Target, a peptidase M15A C-terminal domain-containing protein from Cyanophyceae: MRINLNSAIIPDGNFYWHEATRNGERMPESLDVERNIIKIAQALEEVREFLGNKPMRIHSWYRPPRINRAVGGASHSRHILGDAVDFSIPGENPLAIYDKLDEWWGNRGGLGKSSTFTHIDLRGTRSRWTY

Starting binder, a nanobody: DVQLQASGGGSVQAGGSLRLSCVASQNVDSFRSIGWYRQVPGSQRERVALIVRGKILYAGSVEGRFTISRDNAKNSIYLQMNNLKPEDSAVYYCRALGSRVYWGQGTQVTVSS

Predicted starting complex, target first:
């Protein structure tokens, strides 16, 4: 698929290809990564609705393996696969966001908490941690 | 292609009730979320009531007065609006999230003092 950075990942959605790719610096290296970005974007639309339809700031999304190593990411980070996002909501505490999501996200994947962002992913099993 | 058809708007005095209906072209449980938004001129659409993976969410301004419900046999959701106030006046839209965002056409609700 040809990616337009200014297009919403989900048609008429709230998350854009430039957010997933850091303005094209981190283009998907495979169709599997591209599909994973689409999958988490669909789930992020649900998350946004669940959290009150407030703008979500994307801190990190797709990290190619080289970039993941350069920023000190875990060797098996879901960000390498493209189905993980670190986000915040201006004016909201990311630890409180984590608490709101914990039960509802359930076994769909991981949640990580910090004072600056909330991590969410689609690893398919429940995982919870503090940064 | 998903179609959403909203109806049931109208004019009512403050304190009155209205019931909105939205008929979808597919089973309402097949969506990631489905519900109601509203818009007054010059503002963005705001969430009113939403079903997200079985969780029902209301805007604070309507909680206790509005009730969202569904009828899967009719591919429909409803918004029962009680104790209506002039500030509830808006165009009401049915919205669903599936493979993409789908919007129905609006239905006008007007609440007079």
């Amino acid at each position: 698929m040809r990616i337009n950075l200014n297009s919403a990942i989900i048609p008429d959605g709230n998350f854009y290809w430039h957010e997933a790719t850091r303005n094209g610096e981190r283009m998907p290296e495979s169709l599997d990564v591209e599909r994973n970005i689409i999958k988490i974007a669909q789930a992020l639309e649900e998350v946004r609705e669940f959290l009150g339809n407030k703008p979500m700031r994307i801190h990190s999304w797709y990290r190619p393996p080289r970039i993941n190593r350069a920023v000190g990411g875990a060797s098996h980070s879901r960000h390498i696969l493209g189905d993980a996002v670190d986000f915040s909501i201006p004016g909201e505490n990311p630890l409180a966001i984590y608490d709101k999501l914990d039960e509802w996200w359930g076994n769909r994947g991981g949640l990580g908490k910090s004072s600056t962002f909330t991590h969410i992913d689609l690893r398919g099993t429940r995982s919870r941690w503090t940064y | 292609d998903v179609q959403l058809q909203a109806s049931g708007g109208g004019s009512v005095q403050a304190g009155g009730s209205l019931r909105l209906s939205c008929v979808a072209s597919q089973n309402v449980d097949s969506f990631r979320s489905i519900g109601w938004y509203r818009q007054v001129p010059g503002s963005q659409r705001e969430r009113v009531a939403l079903i997200v993976r079985g969780k029902i969410l209301y805007a604070g301004s309507v909680e206790g007065r509005f009730t969202i419900s569904r009828d899967n046999a009719k591919n429909s959701i409803y918004l029962q609006m009680n104790n209506l106030k002039p500030e509830d006046s808006a165009v009401y839209y049915c919205r669903a999230l599936g493979s993409r965002v789908y919007w129905g056409q609006g239905t006008q609700v007007t609440v007079s003092s």

The site centres on a helical stretch of the target carrying Gln42, the acidic Glu45, Glu46 and Glu49, and the aromatic Phe50. Target Trp104, Arg108 and the loop from Ile10 to Asn14 also border the binder. Numbering runs sequentially along each chain and follows no antibody scheme.

Every structure and binding verdict here comes from computation, not experiment. Each candidate carries one binder edit and is compared with the reference, the best design so far.

## Candidate 1

Q: Leu97Lys: keep or toss, binding-wise?

A: Toss; predicted binding worsens sharply. In CDR3, binder Leu97 rests against target Glu45 and Glu46. Lysine looks like a natural partner for these acids, yet the variant finds no reliable binding position. Nonpolar contact with the glutamates' carbon stems may matter more here than charge.

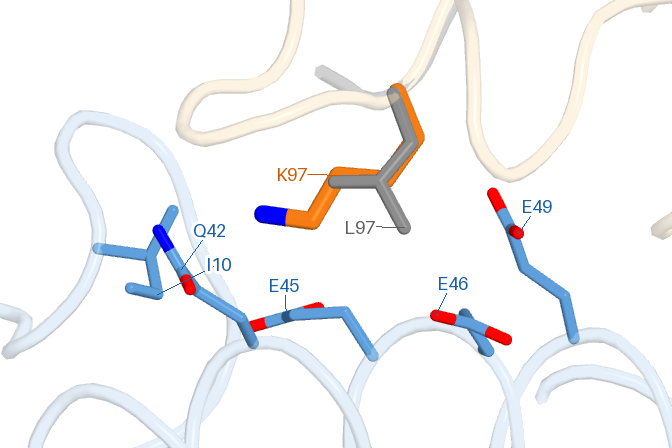
Leu97Lys overlaid on the reference pose, with the old side chain gray, the new one orange, and target residues including Glu45 and Glu46 blue. Dashes in these pictures mark polar contacts in a single prediction; a bond that most other predictions lack is treated as absent in the text.

## Candidate 2

Q: In which direction does Arg95Asp push binding?

A: Steeply downward, the prediction says. Binder Arg95, in CDR3, forms a salt bridge with target Glu49. With aspartate, no credible complex emerges, probably because an attraction gives way to two negative charges facing each other.

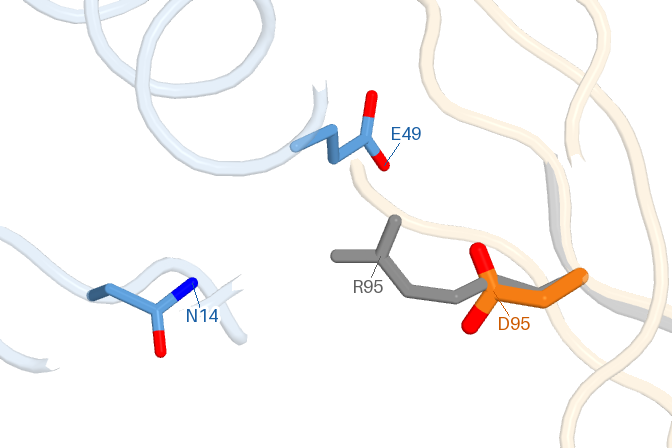
Arg95Asp overlaid on the reference pose, near target Asn14 and Glu49.

## Candidate 3

Q: Does the Arg53Trp variant show enhanced affinity over the reference?

A: No, predicted affinity is greatly diminished. In CDR2, binder Arg53 makes a salt bridge with target Glu46 while sitting near the like charge of target Arg108. The tryptophan variant cannot be placed with any certainty; its ring may be too bulky for this polar spot.

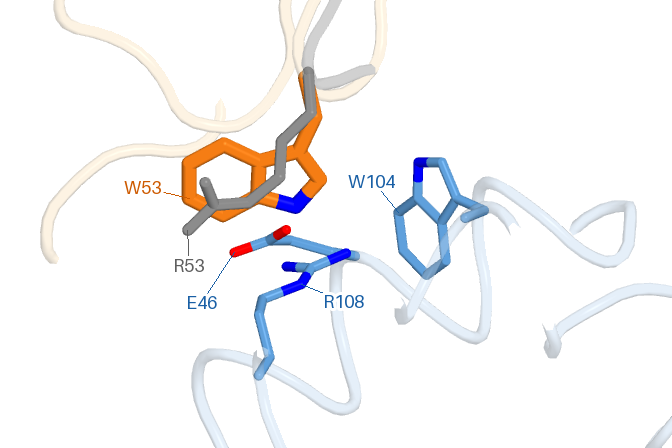
Arg53Trp overlaid on the reference pose, near target Glu46, Trp104 and Arg108.

## Candidate 4

Q: Is the Arg53Ser variant a stronger or weaker binder than the reference?

A: Stronger, as modelled, and it becomes the reference. Serine trades the salt bridge to target Glu46 for a hydrogen bond and lies against target Trp104. The backbone of binder Val52 gains a hydrogen bond to that tryptophan, while binder Arg32 loses one to target Gln42. Serine plausibly relieves repulsion from target Arg108 without adding bulk.

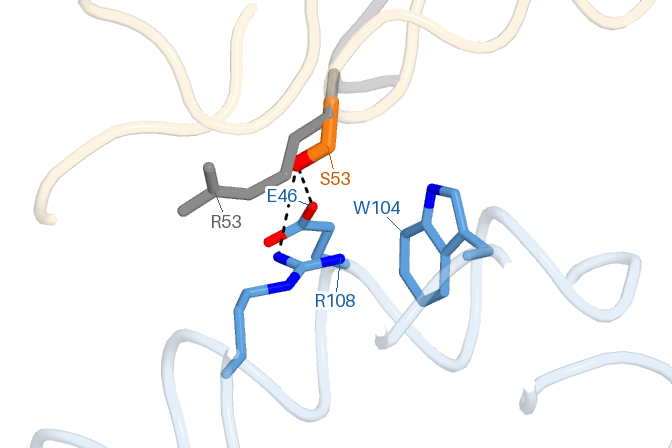
Arg53Ser with target Glu46, Trp104 and Arg108.

## Candidate 5

Q: Arg95Glu: keep or toss, for binding?

A: Toss; computed binding is much worse. The salt bridge from binder Arg95 to target Glu49 is no longer possible, and no dependable arrangement is found. Glutamate is longer than aspartate but also fails, which points to charge as the problem.

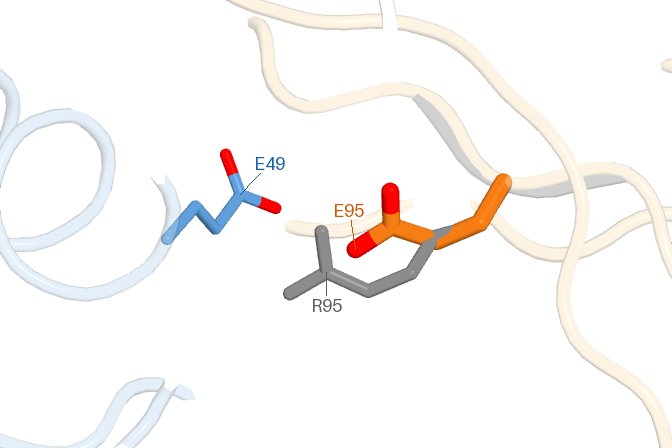
Arg95Glu overlaid on the reference pose, near target Glu49.

## Candidate 6

Q: Which way does Lys55Leu move binding?

A: Far downward, by prediction. Binder Lys55, in CDR2, leans on target Phe50. Leucine would seem a good neighbour for an aromatic ring, yet the variant has no convincing placement. That contact alone does not explain the loss.

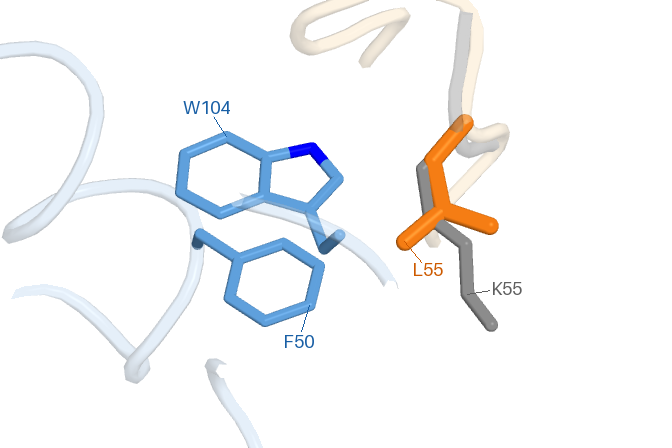
Lys55Leu overlaid on the reference pose, near target Phe50 and Trp104.

## Candidate 7

Q: Does Arg32Trp enhance affinity over the reference?

A: No, expected affinity falls a long way. In CDR1, binder Arg32 lies along target Gln42 and Glu46 and forms a salt bridge with the latter, though target Arg108 is close. Tryptophan leaves the complex uncertain, suggesting that the bridge is worth more than relief from the nearby positive charge.

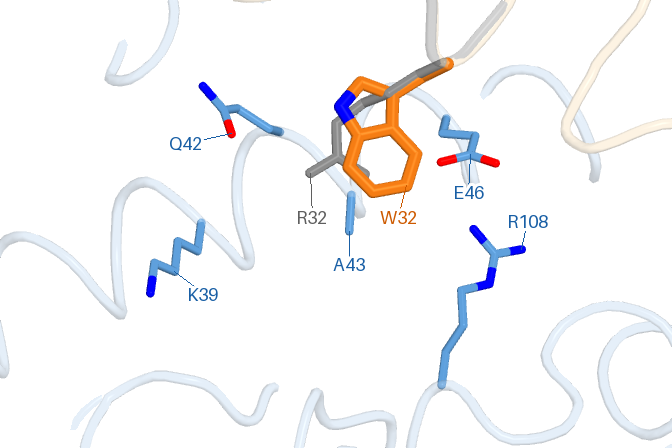
Arg32Trp overlaid on the reference pose, near target Gln42, Glu46 and Arg108.

## Candidate 8

Q: Is the Leu97Gln variant a stronger or weaker binder than the reference?

A: Much weaker, as predicted. Glutamine puts a polar amide where leucine meets target Glu45 and Glu46, and no trustworthy complex results. Since this replacement is neutral, lysine's charge is unlikely to be the whole trouble at this position.

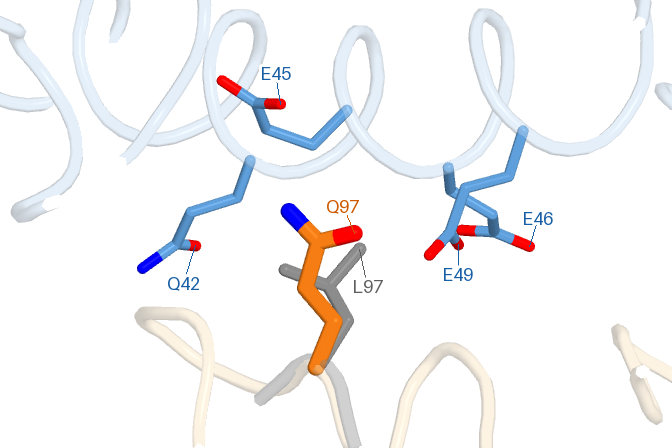
Leu97Gln overlaid on the reference pose, near target Glu45 and Glu46.

## Candidate 9

Q: Val52Ile: keep or toss, binding-wise?

A: Keep; predicted binding improves, and the edit joins Arg53Ser in the reference. In CDR2, valine touches target Glu46 and Trp104. Isoleucine also reaches target Glu49 and Phe50, so its extra carbon seems to fill spare room, although the backbone hydrogen bond to Trp104 drops out.

Elsewhere, binder Tyr37 gains a hydrogen bond to target Glu49, and the backbones of binder Val101 and target Pro11 form another. Packing is lost between binder Arg32 and target Glu46, and between binder Lys55 and target Phe50.

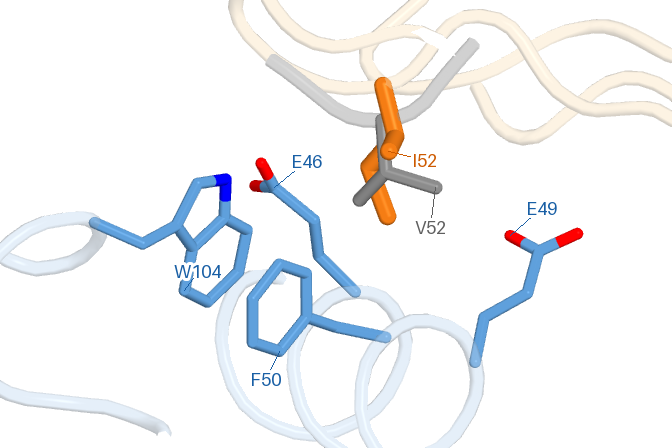
Val52Ile with target Glu46, Glu49, Phe50 and Trp104.

## Candidate 10

Q: In which direction does Ser33Tyr push binding?

A: Downward, as computed. Binder Ser33, in CDR1, hydrogen-bonds to target Glu49. Tyrosine gives up that bond and presses against target Glu46 and Glu49, while the backbone of binder Gly98 gains a hydrogen bond to target Gln42. These additions apparently cannot replace serine's compact polar fit.

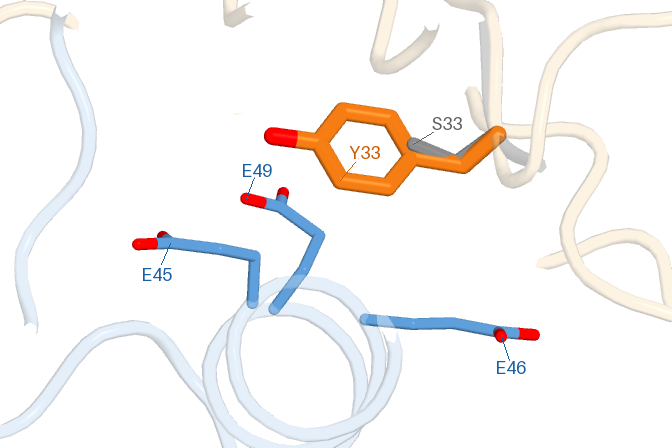
Ser33Tyr with target Glu45, Glu46 and Glu49.

## Candidate 11

Q: Does the Ser33Lys variant show enhanced affinity over the reference?

A: No, modelled affinity is severely diminished. Lysine could in principle replace serine's hydrogen bond to target Glu49 with a salt bridge, but the binder settles into no clear position. There may be too little room for so long a side chain.

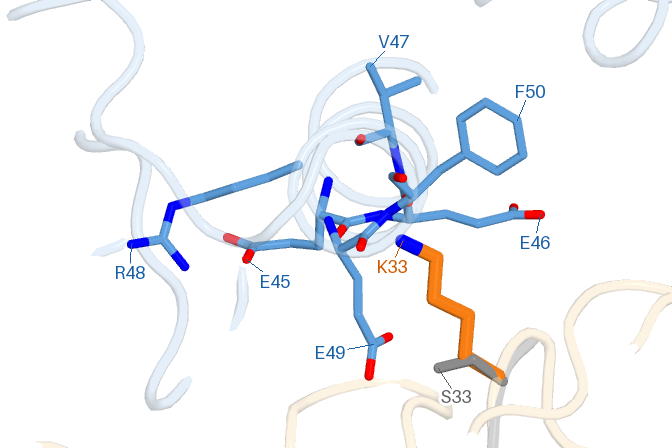
Ser33Lys overlaid on the reference pose, near target Glu45 through Phe50.

## Candidate 12

Q: Does Leu97Asn make a stronger or weaker binder than the reference?

A: Weaker, by prediction. Leucine sits snugly on target Glu45 and Glu46, whereas asparagine only grazes them and Glu49. Binder Ile52 gains a backbone hydrogen bond to target Trp104, but binder Val101 loses its contacts with target Pro11 and Asp12. Again, leucine's nonpolar surface appears hard to replace.

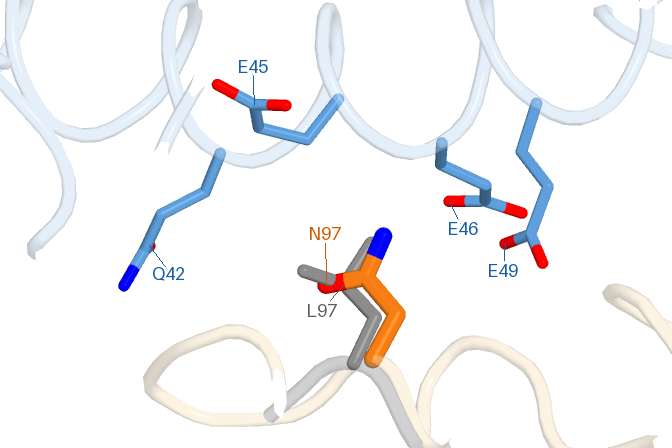
Leu97Asn with target Gln42, Glu45, Glu46 and Glu49.

## Candidate 13

Q: Arg32Glu: keep or toss, for binding?

A: Toss; expected binding is far worse. In the current reference, binder Arg32 has a hydrogen bond to target Gln42 and its salt bridge to target Glu46. Glutamate yields no reliable complex, probably because it removes the bridge and repels that acid.

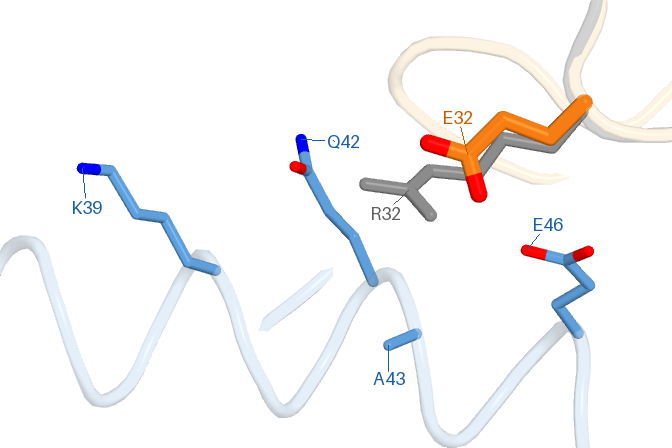
Arg32Glu overlaid on the reference pose, near target Lys39, Gln42 and Glu46.

## Candidate 14

Q: Which way does Val101Ile move binding?

A: Upward, as modelled, so the edit enters the reference. In CDR3, valine touches target Asp12 and shares a backbone hydrogen bond with target Pro11. Isoleucine merely brushes target Ile10 through Asn14 and Glu45, while binder Arg32 regains its packing against target Glu46. These contacts do not clearly account for the gain.

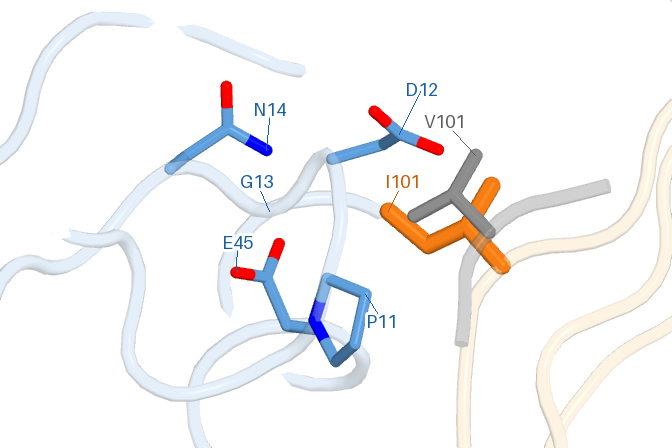
Val101Ile with target Pro11 through Asn14 and Glu45.

## Candidate 15

Q: Does Ser33Asn enhance affinity over the reference?

A: No, computed affinity drops heavily. Asparagine keeps the hydrogen bond to target Glu49 and adds contact with target Glu46. However, target Gln42 loses its packing with binder Arg32 and a hydrogen bond to the backbone of binder Ser99. The larger side chain may nudge neighbouring loops out of place.

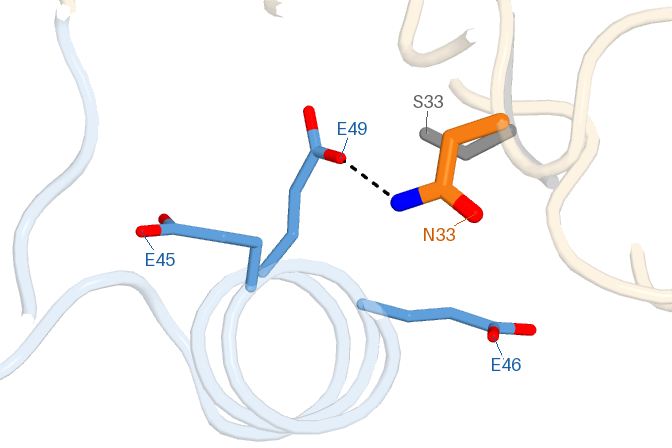
Ser33Asn with target Glu45, Glu46 and Glu49.

## Candidate 16

Q: Is the Ile52Phe variant a stronger or weaker binder than the reference?

A: Far weaker, the prediction says. Phenylalanine still meets target Glu46, Glu49 and Phe50, but loses the packing and backbone hydrogen bond that isoleucine now has with target Trp104. Binder Ser53 lets go of target Glu46 and Trp104, and binder Tyr37 loses its bond to target Glu49. New contacts from binder Lys55 to target Phe50 and binder Leu97 to target Glu49 do not compensate. The ring likely overfills the space.

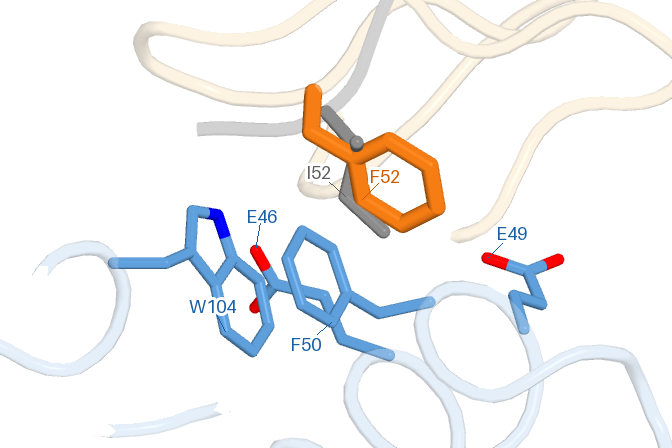
Ile52Phe with target Glu46, Glu49, Phe50 and Trp104.

## The resulting design

The best design overall is Val52Ile/Arg53Ser/Val101Ile, predicted to bind far better than the start, with a confidently modelled interface.

Its sequence: DVQLQASGGGSVQAGGSLRLSCVASQNVDSFRSIGWYRQVPGSQRERVALIISGKILYAGSVEGRFTISRDNAKNSIYLQMNNLKPEDSAVYYCRALGSRIYWGQGTQVTVSS

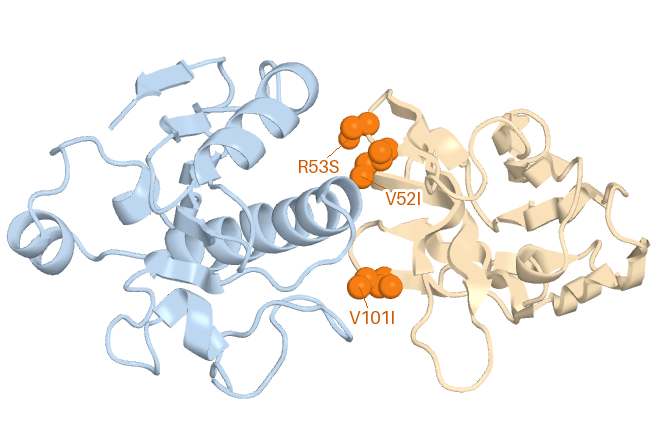
The whole final complex, with the target pale blue, the binder pale orange and the Val52Ile/Arg53Ser/Val101Ile side chains as orange spheres.

## What this target wants

The predictions favor a binder built around target Glu46 and Glu49. Arginines at binder positions 32 and 95 supply their respective salt bridges, and small serines at 53 and 33 supply hydrogen bonds. Binder Tyr37, in the framework, also bonds to target Glu49, though no edit tests it.

They also favor medium-sized nonpolar side chains: binder Leu97 against target Glu45 and Glu46, and binder Ile52 spanning target Glu46, Glu49, Phe50 and Trp104. Isoleucine beats valine at binder position 101, and lysine beats leucine at 55, for less clear reasons.

On the binder, the predictions argue against acids at 32 or 95, tryptophan at 32 or 53, phenylalanine at 52, enlarging 33, and polar replacements at 97. Even on this acidic surface, positive charge appears to help only where the side chain also fits.